User: The target is Enhancer of rudimentary homolog: MSHTILLVQPTKRPEGRTYADYESVNECMEGVCKMYEEHLKRMNPNSPSITYDISQLFDFVDDLADLSCLVYRADTQTYQPYNKDWIKEKIYVLLRRQAQQAGK

The starting binder is a nanobody: QVQLVESGGGSVQAGGSLRLSCAASGYIDSINAIAWFRQAPGKGDERVAVIELSDGSTNYADSVKGRFTISQDNAKNTVYLQMNSLKPEDTALYYCASYVKVRYVLLPDNWGQGTQVTVSS

Predicted complex (target, then binder):
């Protein structure tokens, strides 16, 4: 498990910059999904459920002014930075793995 | 696990119509949605339509709204794409993809090999 810090800038306004931390990369990737899901709930407050295509999530990520994460590396005792493209790839890998477990 | 086979492609003049079929076989109980994609020469893939199999909900790309209709026949495990008012710009390899749902997310799972559609002016 690698401590992971998510850095978010939703718009060009620096006042909106935030961060969150997670116990693992996978929890961080789920956190990014949850951020989009909360966005969808705000856009559709009367809907009892949400369903979205992964491409919609990736478009949302691309529209953020910035998104990156810092992943702790125990071997160097440093944090490695990763960008939007890496985050999108890790989200896809996580969801594919979860889909395989459910399709048993 | 799931196999998708497209059919119904061919050549047609502008203004014409075609109906594509996407037949699903194998472990089809795992499929939550089917979509049609197209790839024109020198262009990236475009998802033109999607249908959620549980409730029949549909969604369309702006480029095809009002002209294309996606529908399902659960008895035949087949999804159709009715393409009307075809334009030369609709010329592409059309292929279907199955989706699985993880929490709230639809992920493409399996892909067909495609059927060619050619629209001449």
């Amino acid at each position: 498990m690698s401590h992971t810090i998510l850095l978010v800038q939703p718009t060009k306004r620096p006042e909106g910059r935030t961060y969150a931390d997670y116990e693992s990369v996978n929890e961080c990737m789920e956190g990014v999904c949850k951020m989009y899901e909360e966005h969808l709930k705000r856009m559709n407050p009367n809907s009892p459920s949400i369903t979205y295509d992964i491409s919609q999530l990736f478009d949302f990520v691309d529209d953020l002014a910035d998104l990156s994460c810092l992943v702790y590396r125990a071997d160097t005792q440093t944090y490695q930075p990763y960008n939007k493209d890496w985050i999108k790839e890790k989200i896809y890998v996580l969801l594919r793995r979860q889909a395989q477990q459910a399709g048993k | 696990q799931v196999q998708l086979v497209e059919s119904g492609g061919g050549s047609v003049q502008a203004g014409g119509s075609l109906r594509l079929s996407c037949a699903a076989s194998g472990y089809i109980d795992s499929i939550n949605a089917i979509a049609w994609f197209r790839q024109a020469p020198g262009k990236g893939d475009e998802r033109v339509a999607v249908i959620e199999l549980s409730d029949g909900s549909t969604n369309y790309a702006d480029s095809v709204k009002g002209r294309f209709t996606i529908s399902q026949d659960n008895a035949k495990n087949t999804v159709y794409l009715q393409m009307n008012s075809l334009k030369p710009e609709d010329t592409a390899l059309y292929y279907c993809a199955s989706y699985v749902k993880v929490r709230y997310v639809l992920l493409p799972d399996n892909w067909g090999q495609g059927t060619q559609v050619t629209v001449s002016s």

Where do they meet?

Advisor: Mainly through the binder's CDR3 loop, which runs along target residues Ile50 to Ile54 and touches the helix carrying target Leu95 and Arg96. Binder framework residue Arg47 adds a salt bridge to target Asp53. Numbering is sequential along each chain, not an antibody scheme. All structures and binding effects here are computed and would need experimental confirmation.

User: Each step makes replacements in the baseline, the best binder so far. In CDR3, Lys101 hydrogen-bonds to target Thr51, and Pro108 has a backbone hydrogen bond with target Arg96. Does Lys101Thr + Pro108Ile tend to improve or spoil binding?

Advisor: It is predicted to spoil it badly, leaving no reliable pose. Proline's rigidity may help shape the loop, but either replacement could be responsible.

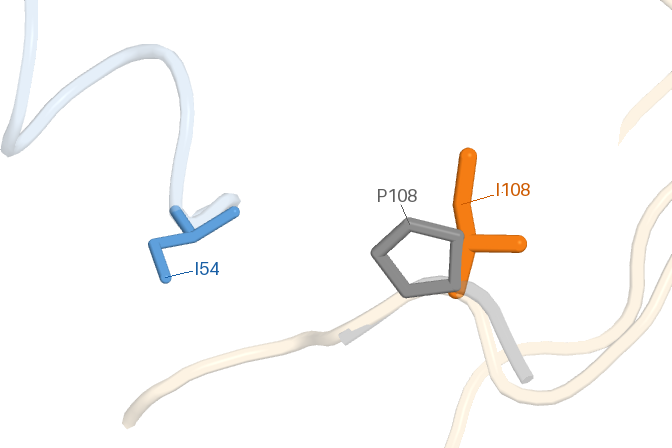
Pro108Ile near target Ile54, with the old side chain gray, the new one orange and target residues blue. Each close-up shows one of several predicted models, with close polar atoms joined by dashes; the text goes by what most predictions agree on, which may be fewer bonds.

User: Glu52 in CDR2 grazes target Thr51, and Val100 grazes target Arg96 and Ala99. Leu106 pairs its backbone with target Tyr52 and Ile54. Does Glu52Asp + Val100Ile + Leu106Pro reduce binding?

Advisor: Yes, sharply in the prediction, with no dependable pose. Proline lacks an amide hydrogen, so it plausibly breaks the backbone pairing.

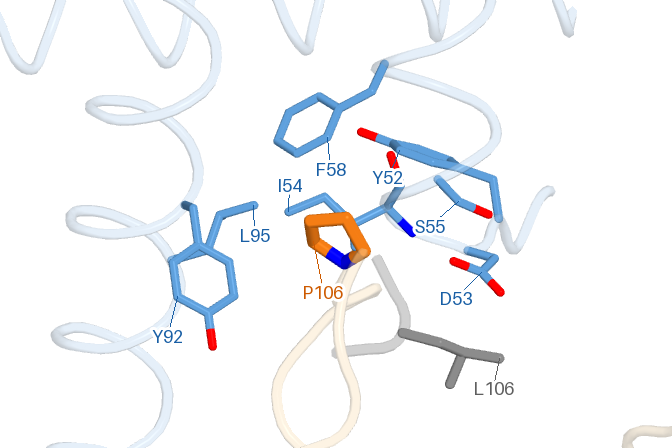
Leu106Pro overlaid on the baseline pose, near target Tyr52, Asp53 and Ile54.

User: Binder Tyr99 brushes target Asp53. Tyr104 rests against target Glu37, Ile50 and Tyr52, pairing backbones with the last. Does Tyr99Asp + Tyr104Thr weaken or strengthen the association?

Advisor: It is predicted to weaken it greatly, and no clear pose emerges. The new aspartate may repel target Asp53, though its effect is not isolated.

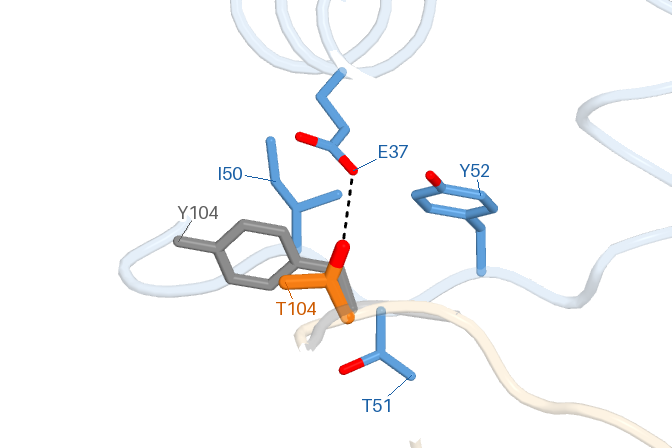
Tyr104Thr beside target Glu37, Ile50 and Tyr52.

User: Binder Leu107 lies against target Ile54, Leu95 and Arg96. If it changed along with Glu52 and Leu106, as Glu52Arg + Leu106Gln + Leu107Asp, would binding suffer?

Advisor: Yes, modelled binding would suffer heavily, with no trustworthy pose. Pressing a charge against target Ile54 and Leu95 is probably costly.

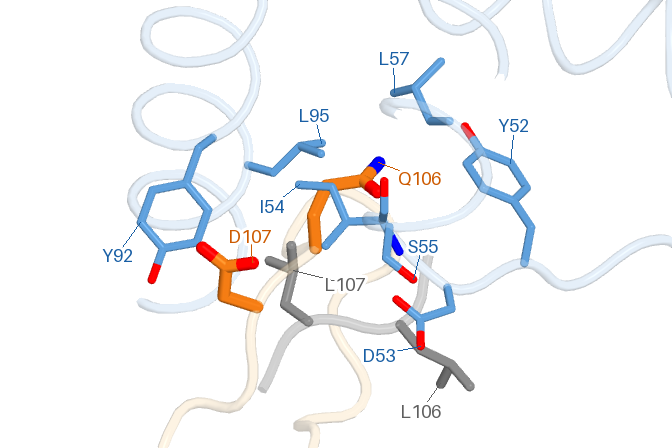
Leu106Gln + Leu107Asp overlaid on the baseline pose, near target Ile54 and Leu95.

User: Binder Lys101 touches target Thr51, and Tyr104 touches target Ile50 and Tyr52. Does Lys101Leu + Tyr104His improve or spoil binding?

Advisor: It improves predicted binding and becomes the baseline. His104 keeps the backbone pairing and adds a hydrogen bond to the backbone of target Ile50, while Leu101 only skims target Thr51. Pro108 switches its hydrogen bond from target Arg96 to Tyr92 and settles against that residue. The loop may sit better, but neither replacement can take sole credit.

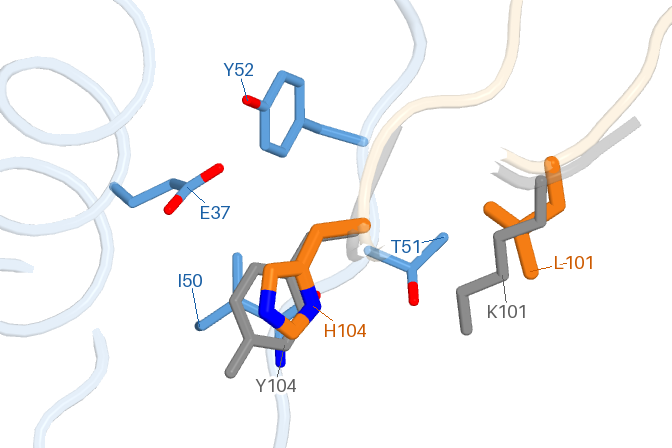
Tyr104His + Lys101Leu near target Ile50, Thr51 and Tyr52.

User: Next to that histidine, binder Val105 nestles against target Tyr52, Ile54 and Leu95. Does His104Leu + Val105Glu reduce binding?

Advisor: Yes, the predicted drop is large, and the pose becomes uncertain. Glutamate probably suits that hydrophobic patch poorly, and leucine cannot make histidine's side-chain hydrogen bond.

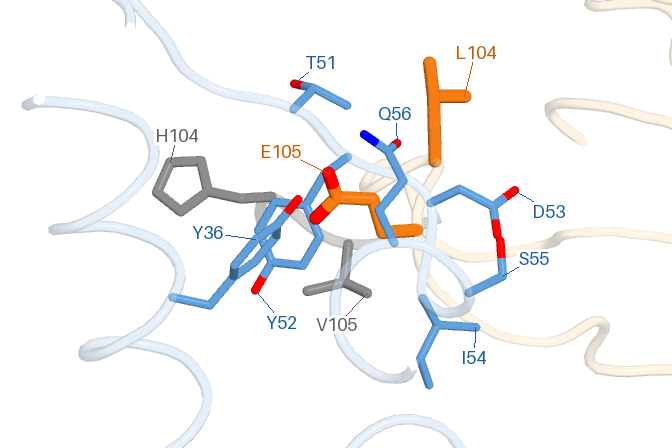
Val105Glu + His104Leu overlaid on the baseline pose, near target Tyr52 and Ile54.

User: Ile28 in CDR1 and Asp55 in CDR2 make no lasting contact, while His104 hydrogen-bonds to target Ile50 and Tyr52. Does Ile28Thr + Asp55Ser + His104Gly weaken or strengthen the association?

Advisor: It strengthens the computed association, so all three carry forward. Thr28 and Ser55 stay clear of the target, and Gly104 keeps only the backbone pairing with target Tyr52. The contacts don't explain the gain, but they suggest the side chain at binder position 104 is dispensable.

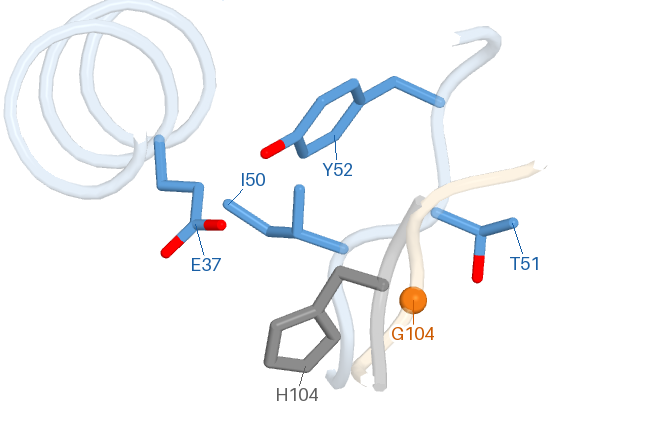
His104Gly beside target Ile50, Thr51 and Tyr52.

User: Binder Gly104 and Leu106 both pair with the target's backbone. With Gly104Phe + Leu106Pro, would binding suffer?

Advisor: Yes, severely in the prediction, with no credible pose. Proline at 106 again likely interrupts the pairing, so this says little about phenylalanine.

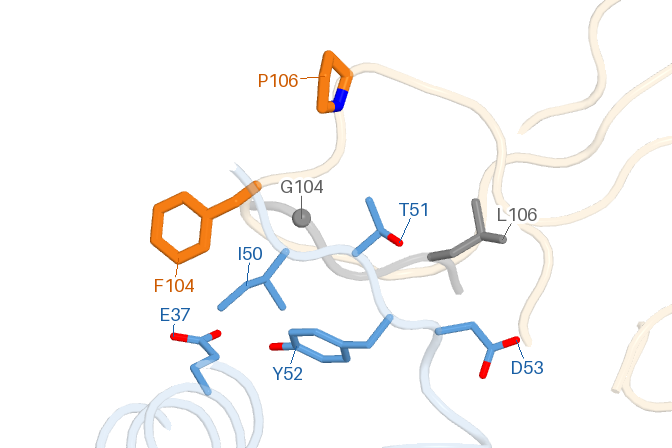
Gly104Phe + Leu106Pro near target Thr51, Tyr52 and Asp53.

User: Gly104 pairs with target Tyr52, Leu107 touches target Ile54, Tyr92, Leu95 and Arg96, and Pro108 holds target Tyr92. Does Gly104Ser + Leu107Met + Pro108Ile improve or spoil binding?

Advisor: It is expected to spoil it considerably. Ser104 hydrogen-bonds to the backbone of target Ile50, and Met107 keeps leucine's partners. However, Ile108 loses steady contact, and binder Arg47 loses its salt bridge. Removing the proline is a reasonable suspect, as it was in the first step.

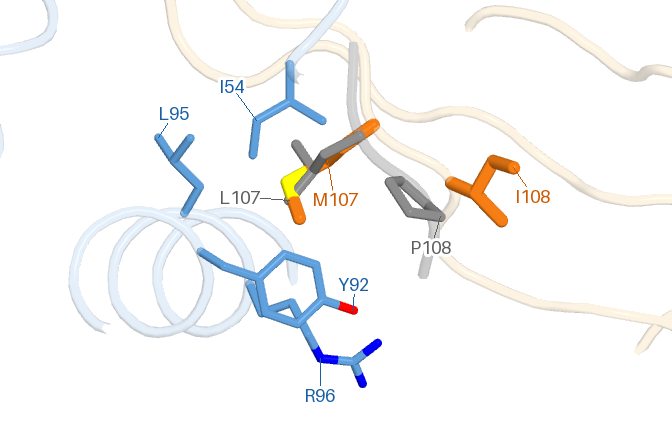
Leu107Met + Pro108Ile near target Tyr92, Leu95 and Arg96.

User: Binder Val102 touches target Gln98 and Ala99, Leu107 lies along the same helix, and Asp109 forms a salt bridge with target Arg96. Does Val102Trp + Leu107Trp + Asp109Trp reduce binding?

Advisor: Yes, predicted binding falls steeply, without a convincing pose. Three tryptophans may crowd the helix, and the charge that pairs with target Arg96 is gone.

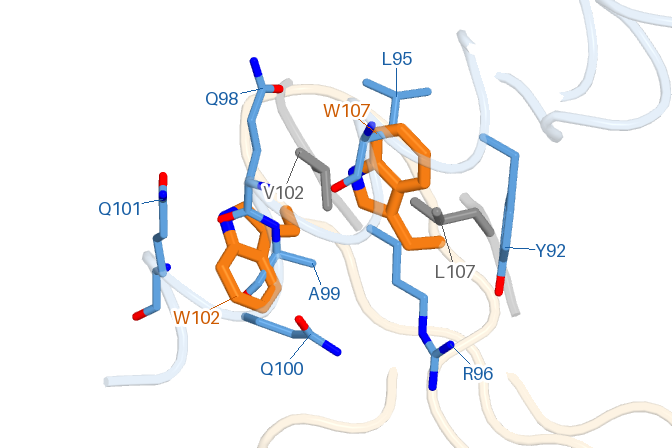
Leu107Trp + Val102Trp overlaid on the baseline pose, near target Leu95, Arg96 and Ala99.

User: Between binder Val102 and Gly104, Arg103 lightly touches target Glu30, Glu37, Leu95 and Gln98. Does Val102Phe + Arg103Tyr + Gly104Tyr weaken or strengthen the association?

Advisor: It weakens the modelled association greatly, and the binder's position is unresolved. Losing a positive charge near the target's glutamates may hurt, as may three consecutive rings.

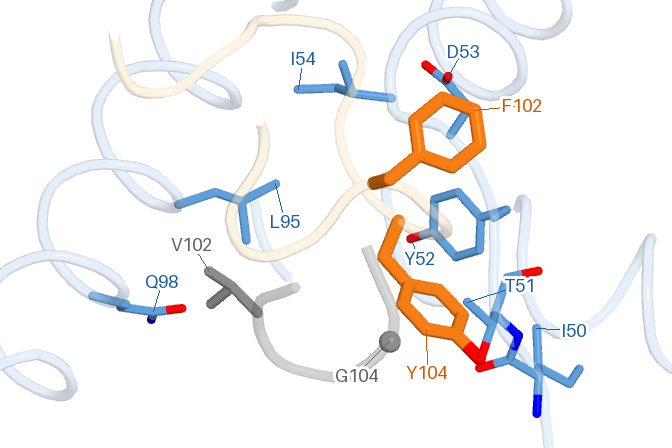
Gly104Tyr + Val102Phe overlaid on the baseline pose, near target Tyr52, Leu95 and Gln98.

User: Neither Asn32 in CDR1 nor Leu53 in CDR2 touches the target consistently. With Asn32Asp + Leu53Thr, would binding suffer?

Advisor: Yes, predicted binding would decline. Asp32 gains a salt bridge with target Lys104, which binder Ser30, Val100 and Leu101 now also contact. Thr53 stays out of contact, and binder Asp109 loses its backbone hydrogen bond with target Arg96. These contacts don't clearly explain the decline.

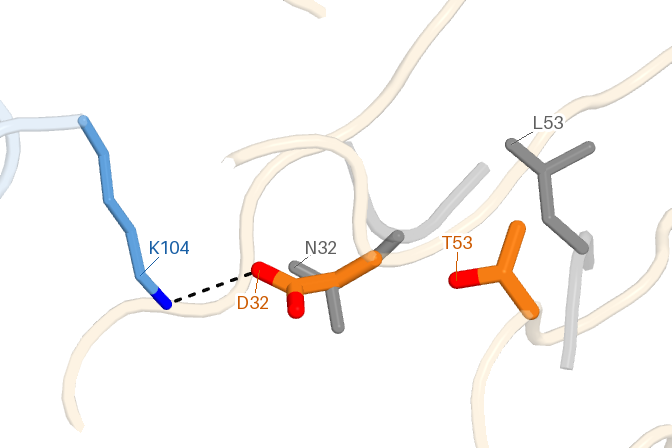
Asn32Asp + Leu53Thr with target Lys104.

User: The baseline's Asn32 has no steady partner, Val102 touches target Gln98 and Ala99, and Leu106 pairs with target Tyr52 and Ile54. Does Asn32Asp + Val102Tyr + Leu106Trp improve or spoil binding?

Advisor: It is predicted to improve it, and this becomes the baseline. Asp32 and the surrounding binder residues again gather around target Lys104. Tyr102 keeps valine's partners, while Trp106 preserves the pairing and leans on target Asp53, although Val105 and Leu107 lose some helix contact. Since the lysine contacts also appear in the previous step, the larger aromatic surfaces or keeping binder Leu53 may make the difference.

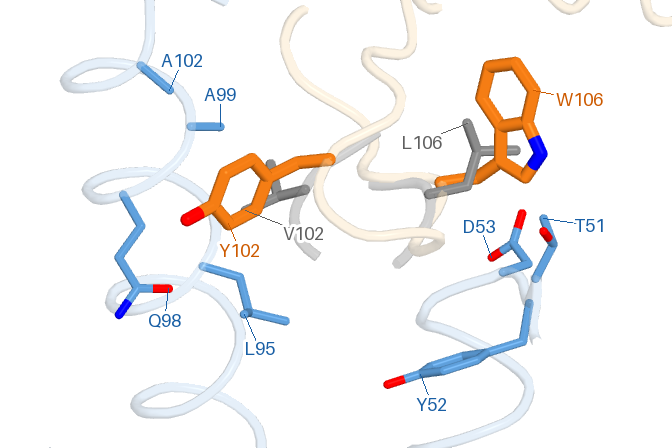
Leu106Trp + Val102Tyr near target Asp53, Gln98 and Ala99.

User: Binder Val105 now touches target Tyr52 and Ile54, Leu107 touches target Ile54 and Leu95, and Asp109 pairs with target Arg96. Does Val105Gly + Leu107Thr + Asp109Gln reduce binding?

Advisor: Yes, by a wide predicted margin, and no firm pose remains. The likely cost is stripping hydrophobic cover from target Ile54 while also removing a salt bridge.

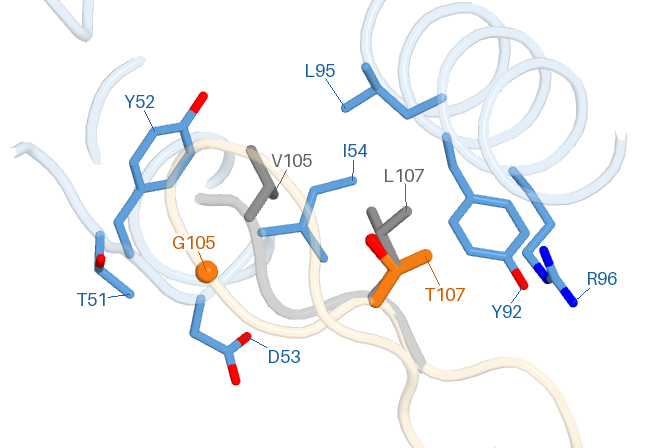
Val105Gly + Leu107Thr overlaid on the baseline pose, near target Tyr52, Ile54 and Leu95.

User: Binder Tyr99 brushes target Asp53, Tyr102 rests on target Gln98 and Ala99, and Gly104 pairs with target Tyr52. Does Tyr99Glu + Tyr102Val + Gly104Tyr weaken or strengthen the association?

Advisor: It weakens it in the prediction. Glu99 makes no stable contact, Val102 touches target Leu95 and Ala99, and Tyr104 rests on target Tyr52. Binder Arg103 loses the salt bridge to target Glu30 and hydrogen bond to target Gln98 that it has in the baseline, and Pro108 loses its hydrogen bond. Those losses may outweigh the added packing.

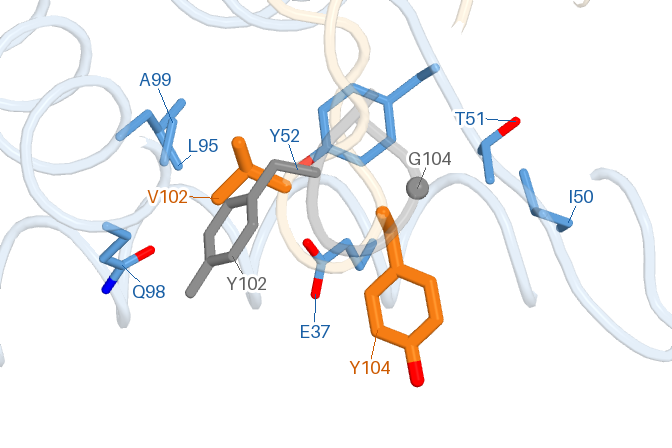
Tyr102Val + Gly104Tyr near target Tyr52, Leu95 and Ala99.

User: Binder Tyr99, Gly104 and Asp109 meet target Asp53, Tyr52 and Arg96, respectively. With Tyr99Phe + Gly104Asp + Asp109Tyr, would binding suffer?

Advisor: Yes, computed binding would suffer greatly, and the pose shifts. Phe99 still brushes target Asp53, and Asp104 keeps the pairing and touches target Thr51. Tyr109 lies against target Arg96 and hydrogen-bonds to the backbone of target Lys104, but cannot form the salt bridge, which probably contributes to the drop.

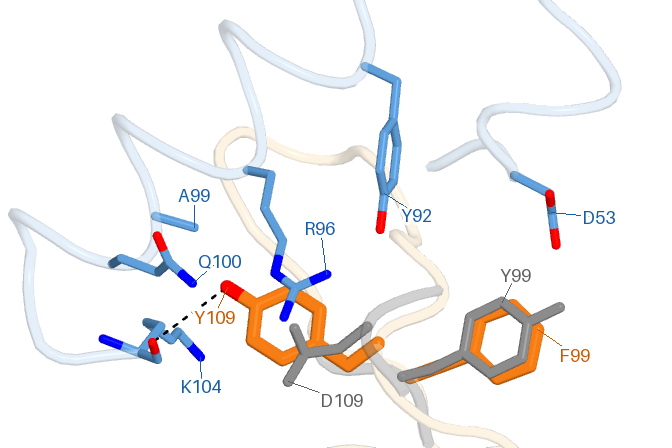
Asp109Tyr + Tyr99Phe near target Asp53, Arg96 and Lys104.

User: Ser30 in CDR1 touches target Lys104, Leu101 makes a backbone hydrogen bond with it, and Gly104 pairs with target Tyr52. Does Ser30Tyr + Leu101Glu + Gly104Phe improve or spoil binding?

Advisor: It is predicted to spoil it markedly, leaving the pose undetermined. The replacements may disturb the cluster around the target's lysine, but the cause is unclear.

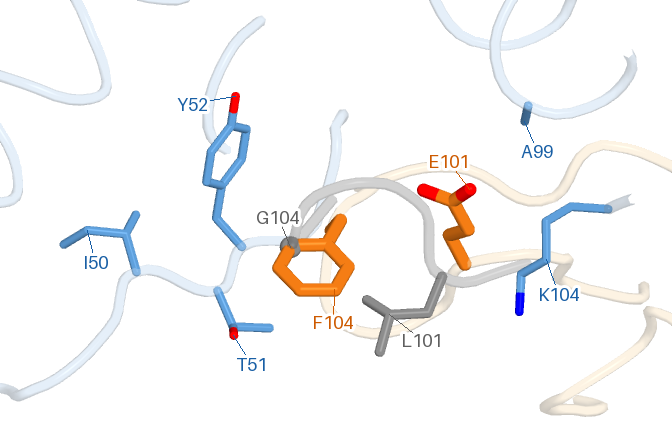
Gly104Phe + Leu101Glu overlaid on the baseline pose, near target Tyr52 and Lys104.

User: Which design is best overall?

Advisor: The one carrying Ile28Thr + Asn32Asp + Asp55Ser + Lys101Leu + Val102Tyr + Tyr104Gly + Leu106Trp. Its predicted binding is far better than the starting binder's, and its modelled interface is well defined.

Its sequence is: QVQLVESGGGSVQAGGSLRLSCAASGYTDSIDAIAWFRQAPGKGDERVAVIELSSGSTNYADSVKGRFTISQDNAKNTVYLQMNSLKPEDTALYYCASYVLYRGVWLPDNWGQGTQVTVSS

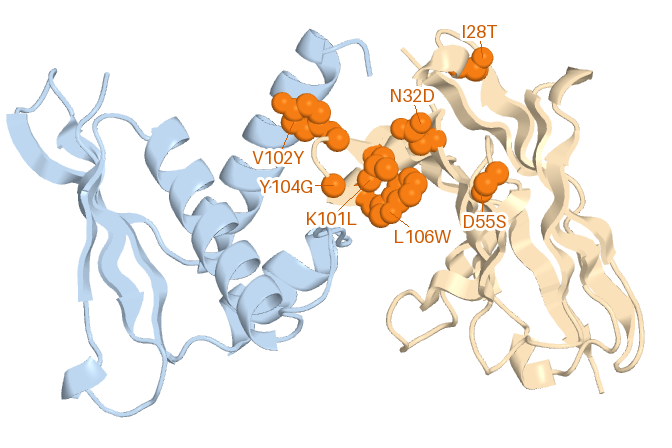
The final complex, with the target pale blue, the binder pale orange and side chains that differ from the start as orange spheres.

User: What does this target want from a binder?

Advisor: The predictions favor a CDR3 whose backbone at 104 and 106 pairs with target Tyr52 and Ile54. Glycine suffices at 104, and tryptophan fits at 106. Hydrophobic Val105 and Leu107 cover target Ile54 and its surroundings, while Pro108 meets target Tyr92 and Tyr102 meets target Gln98 and Ala99.

Around that core, they favor complementary charges: binder Arg47 with target Asp53, Arg103 with target Glu30, Asp109 with target Arg96, and Asp32 with target Lys104, although that last pair does not guarantee a gain.

Because replacements always come in groups, the warnings are inferences. The predictions disfavor proline at binder position 106, charged or smaller side chains at 105 and 107, several bulky rings crowded into CDR3 at once, and giving up Pro108 or Asp109.